Designing a minibinder against PhnH

How can a small helical protein cover a surface where oily side chains lie next to charged ones? Burying nonpolar groups is generally favorable, but stripping water from a charge is costly unless a partner takes its place. That was the problem posed by this site on PhnH, a protein of the phosphonate C-P lyase system from Acidithiobacillus. Every structure and binding outcome here was computed by a predictive model, and none was measured.

The target sequence: MMTLDGQRTFRMLLEAMSCPGQHMTLPDSAEESPFRPACTAIIHTLLDADTPVALAHPDAAAEHWLRTRCYALVVPPKDAVFAVATDWPWEEHVFPIGTEEEPENSATLIIEIPTLQGGPNLILRGPGIQSTRTIAPEIGAGFLPFSQHNHALYPRGIDLILCSGRDFLCLPRTTEIEEA

The 67-residue starting binder: MSNEELLKKKLEKLIEVNAEGLKKLGFTDEEIEKLFERMSEFDDIPEFVYAIITQLKFIKIFLRKLR

Computed backbone of the complex, before any changes:
Amino acid sequence: MMTLDGQRTFRMLLEAMSCPGQHMTLPDSAEESPFRPACTAIIHTLLDADTPVALAHPDAAAEHWLRTRCYALVVPPKDAVFAVATDWPWEEHVFPIGTEEEPENSATLIIEIPTLQGGPNLILRGPGIQSTRTIAPEIGAGFLPFSQHNHALYPRGIDLILCSGRDFLCLPRTTEIEEA
Amino acid sequence: MSNEELLKKKLEKLIEVNAEGLKKLGFTDEEIEKLFERMSEFDDIPEFVYAIITQLKFIKIFLRKLR
Repeated sequence: MMTLDGQRTFRMLLEAMSCPGQHMTLPDSAEESPFRPACTAIIHTLLDADTPVALAHPDAAAEHWLRTRCYALVVPPKDAVFAVATDWPWEEHVFPIGTEEEPENSATLIIEIPTLQGGPNLILRGPGIQSTRTIAPEIGAGFLPFSQHNHALYPRGIDLILCSGRDFLCLPRTTEIEEA
Repeated sequence: MSNEELLKKKLEKLIEVNAEGLKKLGFTDEEIEKLFERMSEFDDIPEFVYAIITQLKFIKIFLRKLR
């Protein structure tokens, strides 16, 4: 059963996926969580026993919270529908990227980063973007090569949700990303 | 039927399916039209089809959780 807050978060997630790079802001939360407010709300909205989740790095407290508060099935990355991470070196992990026939059978990565603003400028192009859009997430050096490889895999690939504090933005596999 | 015609037929069907799902999620016709207008501004039809498939992925997840 979905609360009104969960339904609002659903609508914001759909809007963000349809407008890649657009910053979205969610309400603060008093809930005790191993994650900051936006990531917490998104996890509550998307995860349950039918949407297996992987933690990119072992974290017993986060795993316990996912199992007991979200009723999530925690699995290895290779079996994940969702993955949660707090830093970026994903090159060594194998996430489901779907097939040509069913590209939607792929992972969505929910990544907490220090800030959505303050890193190098990145230029976005693709569906949902009029011409170009500029974002500047504070994210590790491996991100750009990963994102360019991921885009080249289409129709296969993975989709990203970047979170910081109360804020998030989405970067689906169809978004082409270049350094400015 | 040409490959372009097949892709357009697939796109039309996907838009219809997604619109039905969005209505069940409480989106108004006006909100749905705006979402598709934003996505359709991109010229590359194959990439638009795959963006719509990504949208359907989330619609299916959301609809399941409403039950």

Each candidate carried substitutions in the binder and was compared with the incumbent, the best design up to that point.

1. R38Q+I59M gave weaker predicted binding. In helix 2, binder R38 had formed a salt bridge with target E15 and rested against target C19; the shorter, neutral glutamine only grazed that area. M59, in helix 3, made a new contact with target L14, which apparently did not compensate. The starting design remained the incumbent.

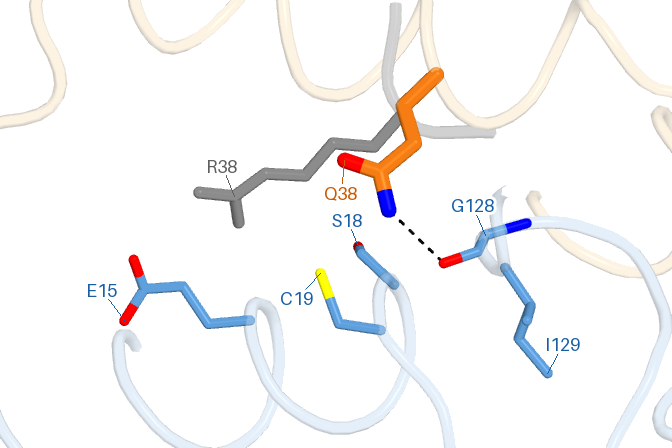
R38Q near target E15, S18 and C19, with the old side chain gray, the new one orange and target residues blue. Each close-up shows one of several predicted models, with close polar atoms joined by dashes; the description keeps to bonds found in a majority of the models.

2. With F27I+E47Y, predicted affinity fell. The binder's loop residue F27 had covered target R11 and L14, while E47, in helix 3, lay against target P127 and Y154. The model could not place this candidate reliably, so its contacts offered no explanation, and it was dropped.

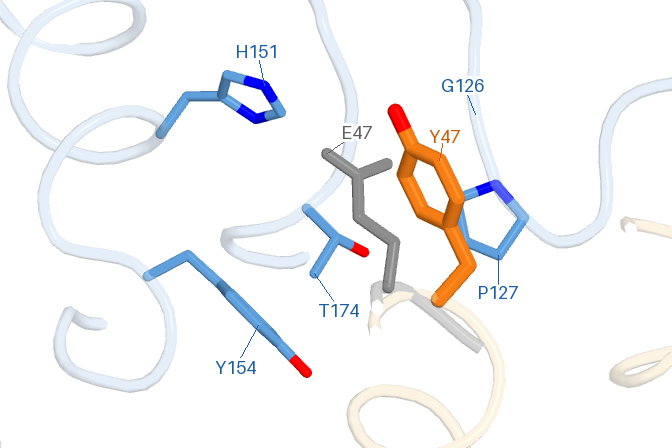
E47Y with target P127, H151 and Y154.

3. F27Y+E41N was predicted to be beneficial. Tyrosine kept the ring against target R11 and L14, adding a hydroxyl that may suit such a partly polar spot. In another binder loop, N41 gave up glutamate's faint contact with target Q130. Binder K60 gained a salt bridge to target E104, but the cause of the improvement was unclear. Both substitutions entered the incumbent.

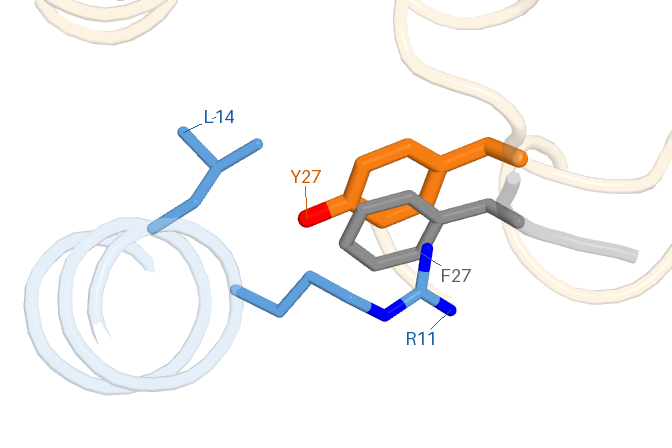
F27Y beside target R11 and L14.

4. Predicted binding was much weaker for R38K+F62L+K65R. Binder K38 kept the salt bridge to target E15 but lost arginine's hydrogen bonds to target S18 and G128. In helix 3, L62 still met target F10 and reached M2, but left L13 and L46. R65 largely reproduced lysine's bonds to target T45, L47 and D48, so the first two substitutions were the likelier culprits. The incumbent stayed.

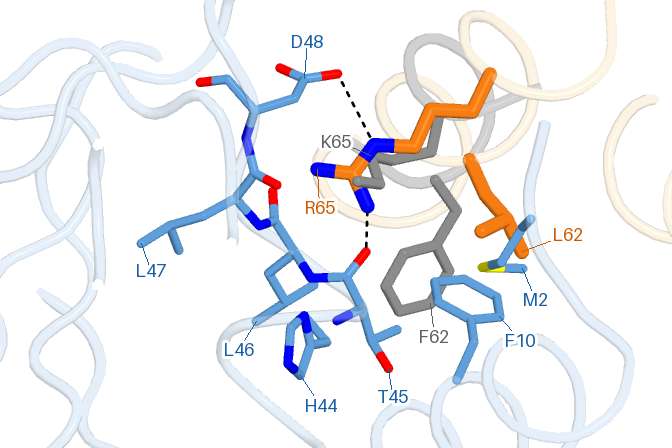
K65R and F62L near target F10, T45, L47 and D48.

5. Y27F+L56I+F62E was predicted to be strongly deleterious. Binder F27 retained its target contacts and added F10, while I56 newly touched target E104. Binder F62 had nestled among target F10, L13 and L46; glutamate kept only F10. Placing a carboxylate in those oily surroundings was probably costly, although the reversal at 27 may have contributed. Nothing was carried forward.

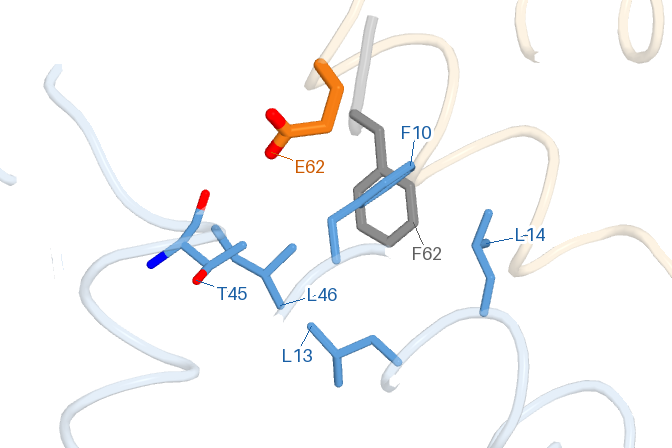
F62E among target F10, L13 and L46.

6. Predicted affinity dropped with E31M+K57R. Methionine could not maintain the salt bridge from binder E31, in helix 2, to target R11. Binder K57, in helix 3, had hydrogen-bonded to target S106, A107 and T108 and paired with D159. Arginine kept some of those bonds and reached the backbone of target V81, but lost D159, perhaps because its broader head fitted differently. The candidate was set aside.

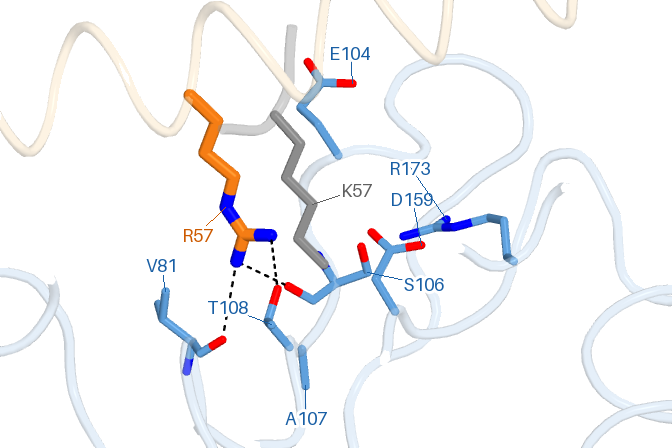
K57R with target V81, S106, T108 and D159.

7. L25M+E31Q also weakened predicted binding. In helix 1, binder L25 had only brushed target R11, whereas M25 bonded to it through the backbone and touched target L14. Glutamine at 31, similar to glutamate in size but uncharged, lost the salt bridge to target R11. Together with the previous candidate, this suggested that the charge mattered. The incumbent was unchanged.

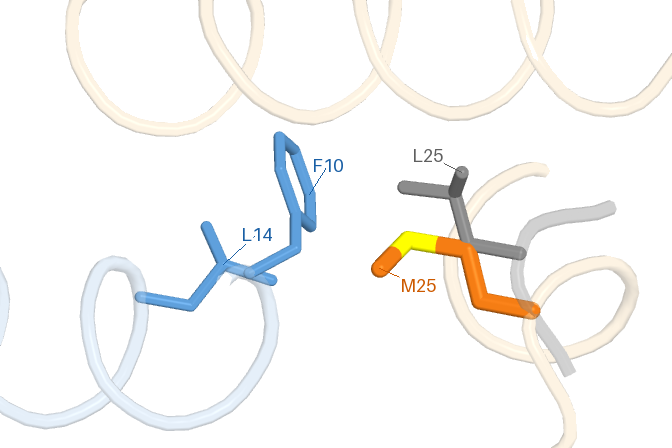
L25M near target F10 and L14.

8. L56N+F62M was predicted to be roughly neutral. Neither leucine nor asparagine at binder position 56 engaged the target consistently. M62 stayed against target F10 and exchanged L13 and L46 for M2 and T45. A long, flexible nonpolar chain could apparently stand in for the ring, but with no clear gain the incumbent was retained.

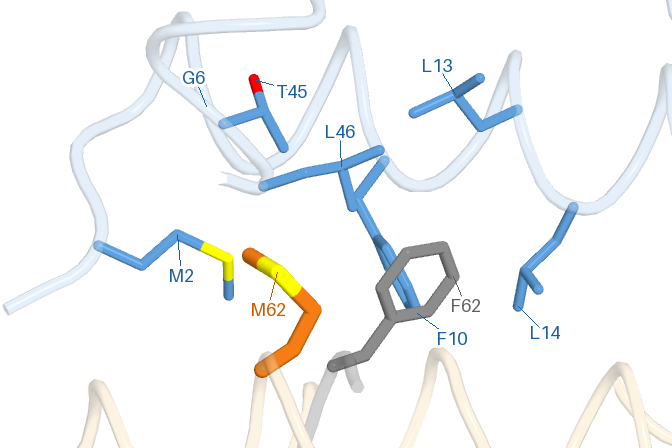
F62M with target M2, F10 and T45.

9. For E31Q+R38I+K65T, predicted affinity fell sharply. The substitutions removed the binder charges that had paired with target R11, E15 and D48, respectively. Threonine was also presumably too short to reach the backbone of target T45 and L47 as lysine had. No trustworthy arrangement of the complex emerged, leaving these explanations tentative, and the candidate was discarded.

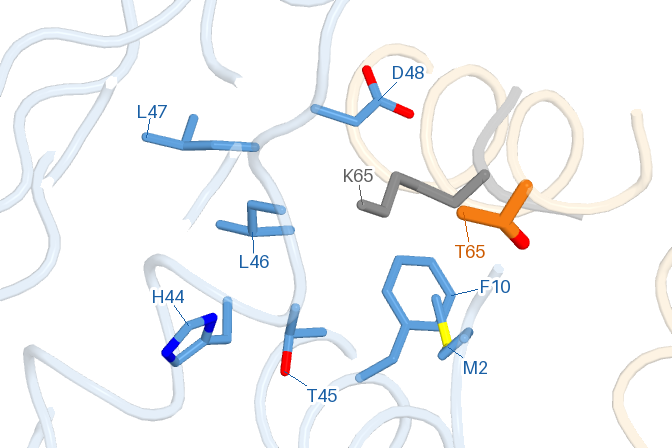
K65T near target T45, L47 and D48.

10. M39H+K57Q+F58N made predicted binding far weaker. Binder M39, in helix 2, had touched target S18, K57 had paired with target D159, and neighboring F58 had leaned on target M17. Losing a charge and two nonpolar side chains could plausibly have undone this region, but the modelled placement was too uncertain to say. None was kept.

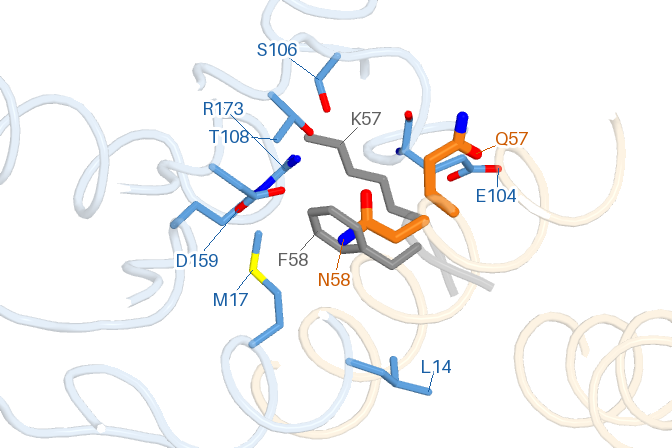
K57Q and F58N near target M17, S106, T108 and D159.

11. Predicted affinity rose with E47K+Q55L, both in helix 3. Binder E47 had by then touched only target P127; lysine also lay along target Y154, hydrogen-bonded to H151 and paired with E176. Binder Q55 had skimmed target L14, whereas leucine settled against M17, a good nonpolar match. Either could have driven the gain, which came even though binder R38 lost its bridge to target E15. This became the incumbent.

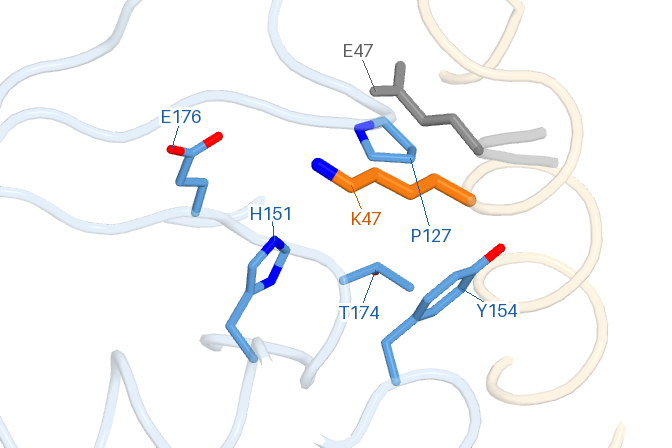
E47K with target P127, H151, Y154 and E176.

12. I59F+R64Y was predicted to be highly deleterious. Near the end of helix 3, binder R64 had bridged to target D48 and D50, and tyrosine made no lasting contact. F59 touched target F10 in place of L14, while binder F62 lost target G6, Q7 and T45. Both the missing charge and crowding by the new ring were plausible causes. The incumbent stood.

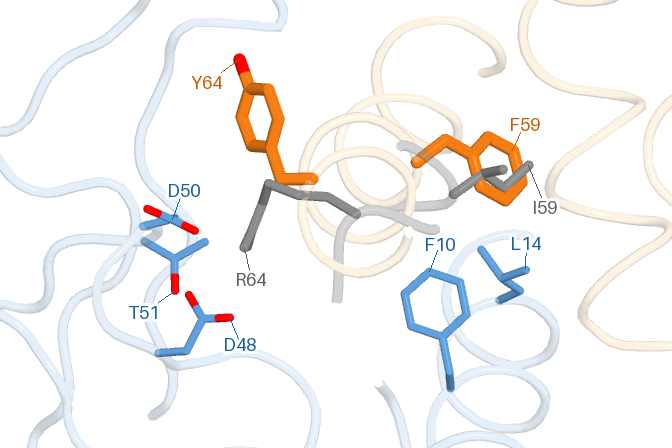
R64Y and I59F with target F10, L14, D48 and D50.

13. Y27E+F58W produced a large fall in predicted affinity. Binder E27 gained a salt bridge with target R11. W58 kept target F10 and M17, hydrogen-bonded to T108 and reached L13, I161 and C170, but left L46 and F82. The new contacts did not explain the fall; the lost ring at 27 or excess bulk at 58 might have. Neither substitution was adopted.

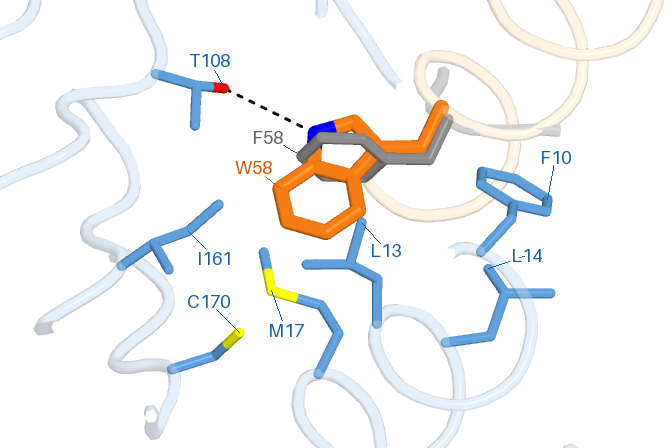
W58 from F58W among target F10, M17, T108 and I161.

14. Predicted binding became much weaker with L25Y+L55R. Binder L25 had been resting on target F10, and the larger tyrosine found no stable partner. R55 stayed against target M17, bonding to its backbone and touching S18, but brought a charge without a salt bridge to a largely nonpolar spot. That may have cost more than the hydrogen bond returned. The incumbent remained.

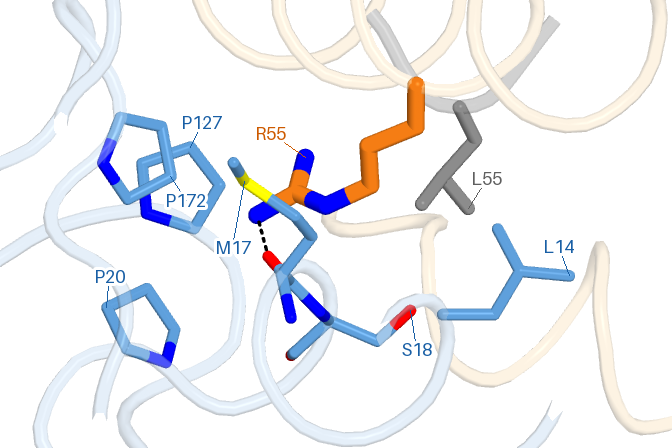
L55R beside target L14, M17 and S18.

15. M39V+L66N strengthened predicted binding. The smaller valine preserved the contact with target S18, while N66, near the binder's C terminus, let go of target M2. Binder L35 and L55 both gained contact with target L14, hinting that the helices had settled differently, though the substituted residues' own contacts did not account for the gain. Both were carried forward.

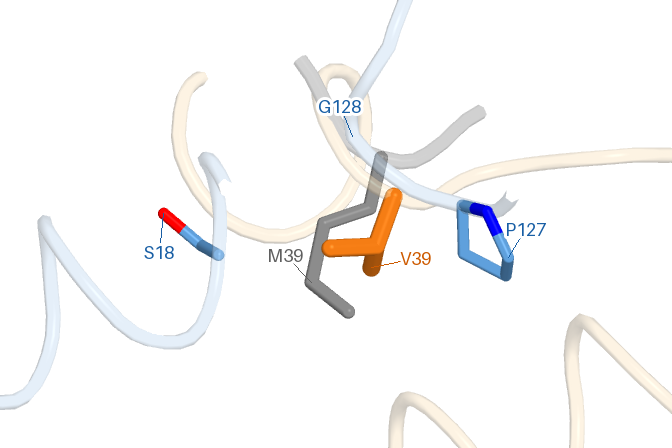
M39V with target S18, P127 and G128.

16. With R38E+Y50H, predicted affinity fell steeply. Binder R38 had hydrogen-bonded to target S18 and G128 and touched C19. Glutamate scarcely reached G128 and may have been repelled by nearby target E15. In helix 3, H50 kept tyrosine's contacts with target Y154 and P155 but traded P103 for T174; its smaller ring perhaps covered the prolines less well. The pair was rejected.

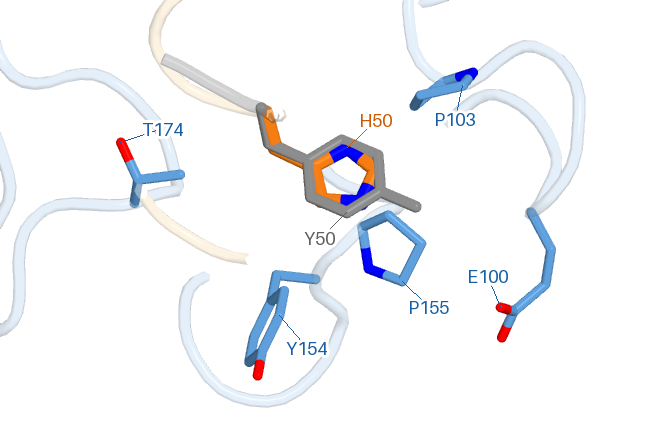
Y50H with target P103, Y154, P155 and T174.

17. L25R+K57R+F62Q was predicted to be severely deleterious. Binder L25 and F62 had both touched target F10, and both became polar, while arginine again replaced the lysine paired with target D159. Poorer nonpolar coverage was a reasonable suspicion, but the model found no dependable binding geometry with which to check it. The incumbent was kept.

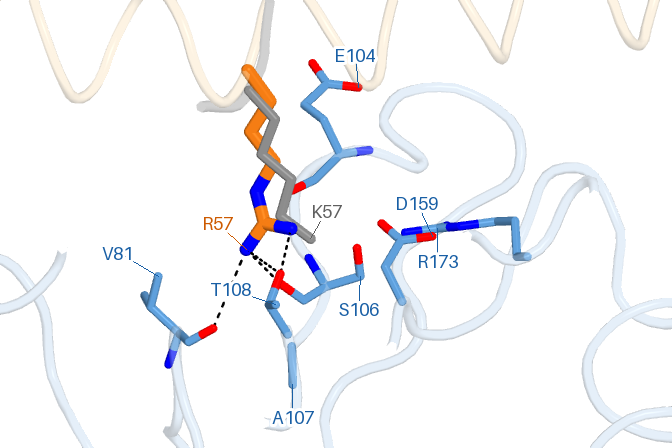
K57R near target S106, T108 and D159.

18. Predicted binding was stronger with L25I+F48I+A51L. Binder I25 preserved leucine's backbone bond to target Q7 and its contact with F10. In helix 3, I48 reached target P127, which phenylalanine had not engaged, and L51 extended alanine's contact with P127 to target P172. Fuller coverage of these nonpolar proline rings was a plausible cause, though no substitution was tested alone. All three were retained.

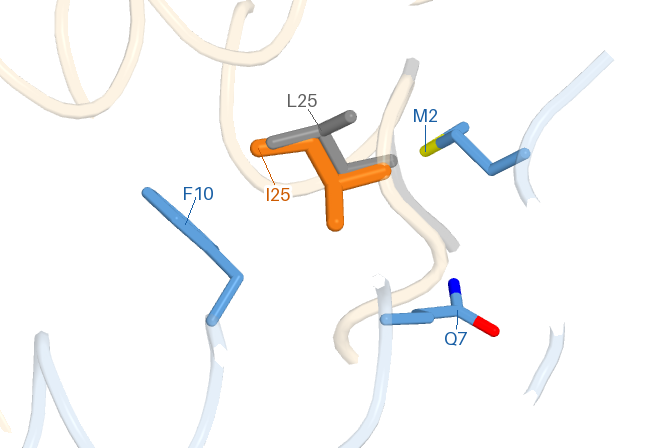
L25I beside target M2, Q7 and F10.

That last incumbent was the best design overall, with a confidently modelled interface and far stronger predicted binding than the start. It carried L25I+F27Y+M39V+E41N+E47K+F48I+A51L+Q55L+L66N.

The final sequence: MSNEELLKKKLEKLIEVNAEGLKKIGYTDEEIEKLFERVSNFDDIPKIVYLIITLLKFIKIFLRKNR

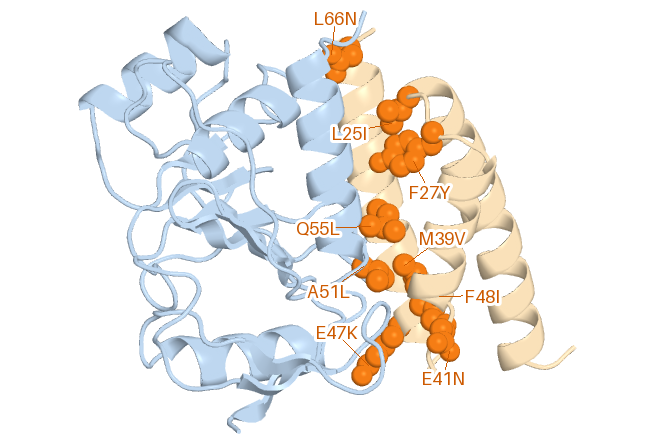
The final complex, with the target pale blue, the binder pale orange and side chains that differ from the start as orange spheres.

What, then, did this target want? Because substitutions came in groups, the preferences at single positions remained inferences. The predictions favored nonpolar coverage of target F10, L14, M17 and L46, supplied by binder I25, L35, L55, F58, I59, I61 and F62, with methionine tolerated at 62. Over the target's prolines they favored aliphatic residues at binder 48 and 51, against P127, and tyrosine at 50, against P103, Y154 and P155.

Around that core, the predictions favored binder Y27 and E31 at target R11, R38 at target S18 and G128, K47 by target H151, K57 at the target loop bearing E104 and S106, and K65 by target L47 and D48. Binder R64 also seemed worth keeping, although its salt bridges were absent from the final model. The predictions argued against neutralizing these charges, assuming lysine and arginine were interchangeable, putting polar or charged groups at binder 55, 58 or 62, and adding aromatic bulk at 25, 58 or 59.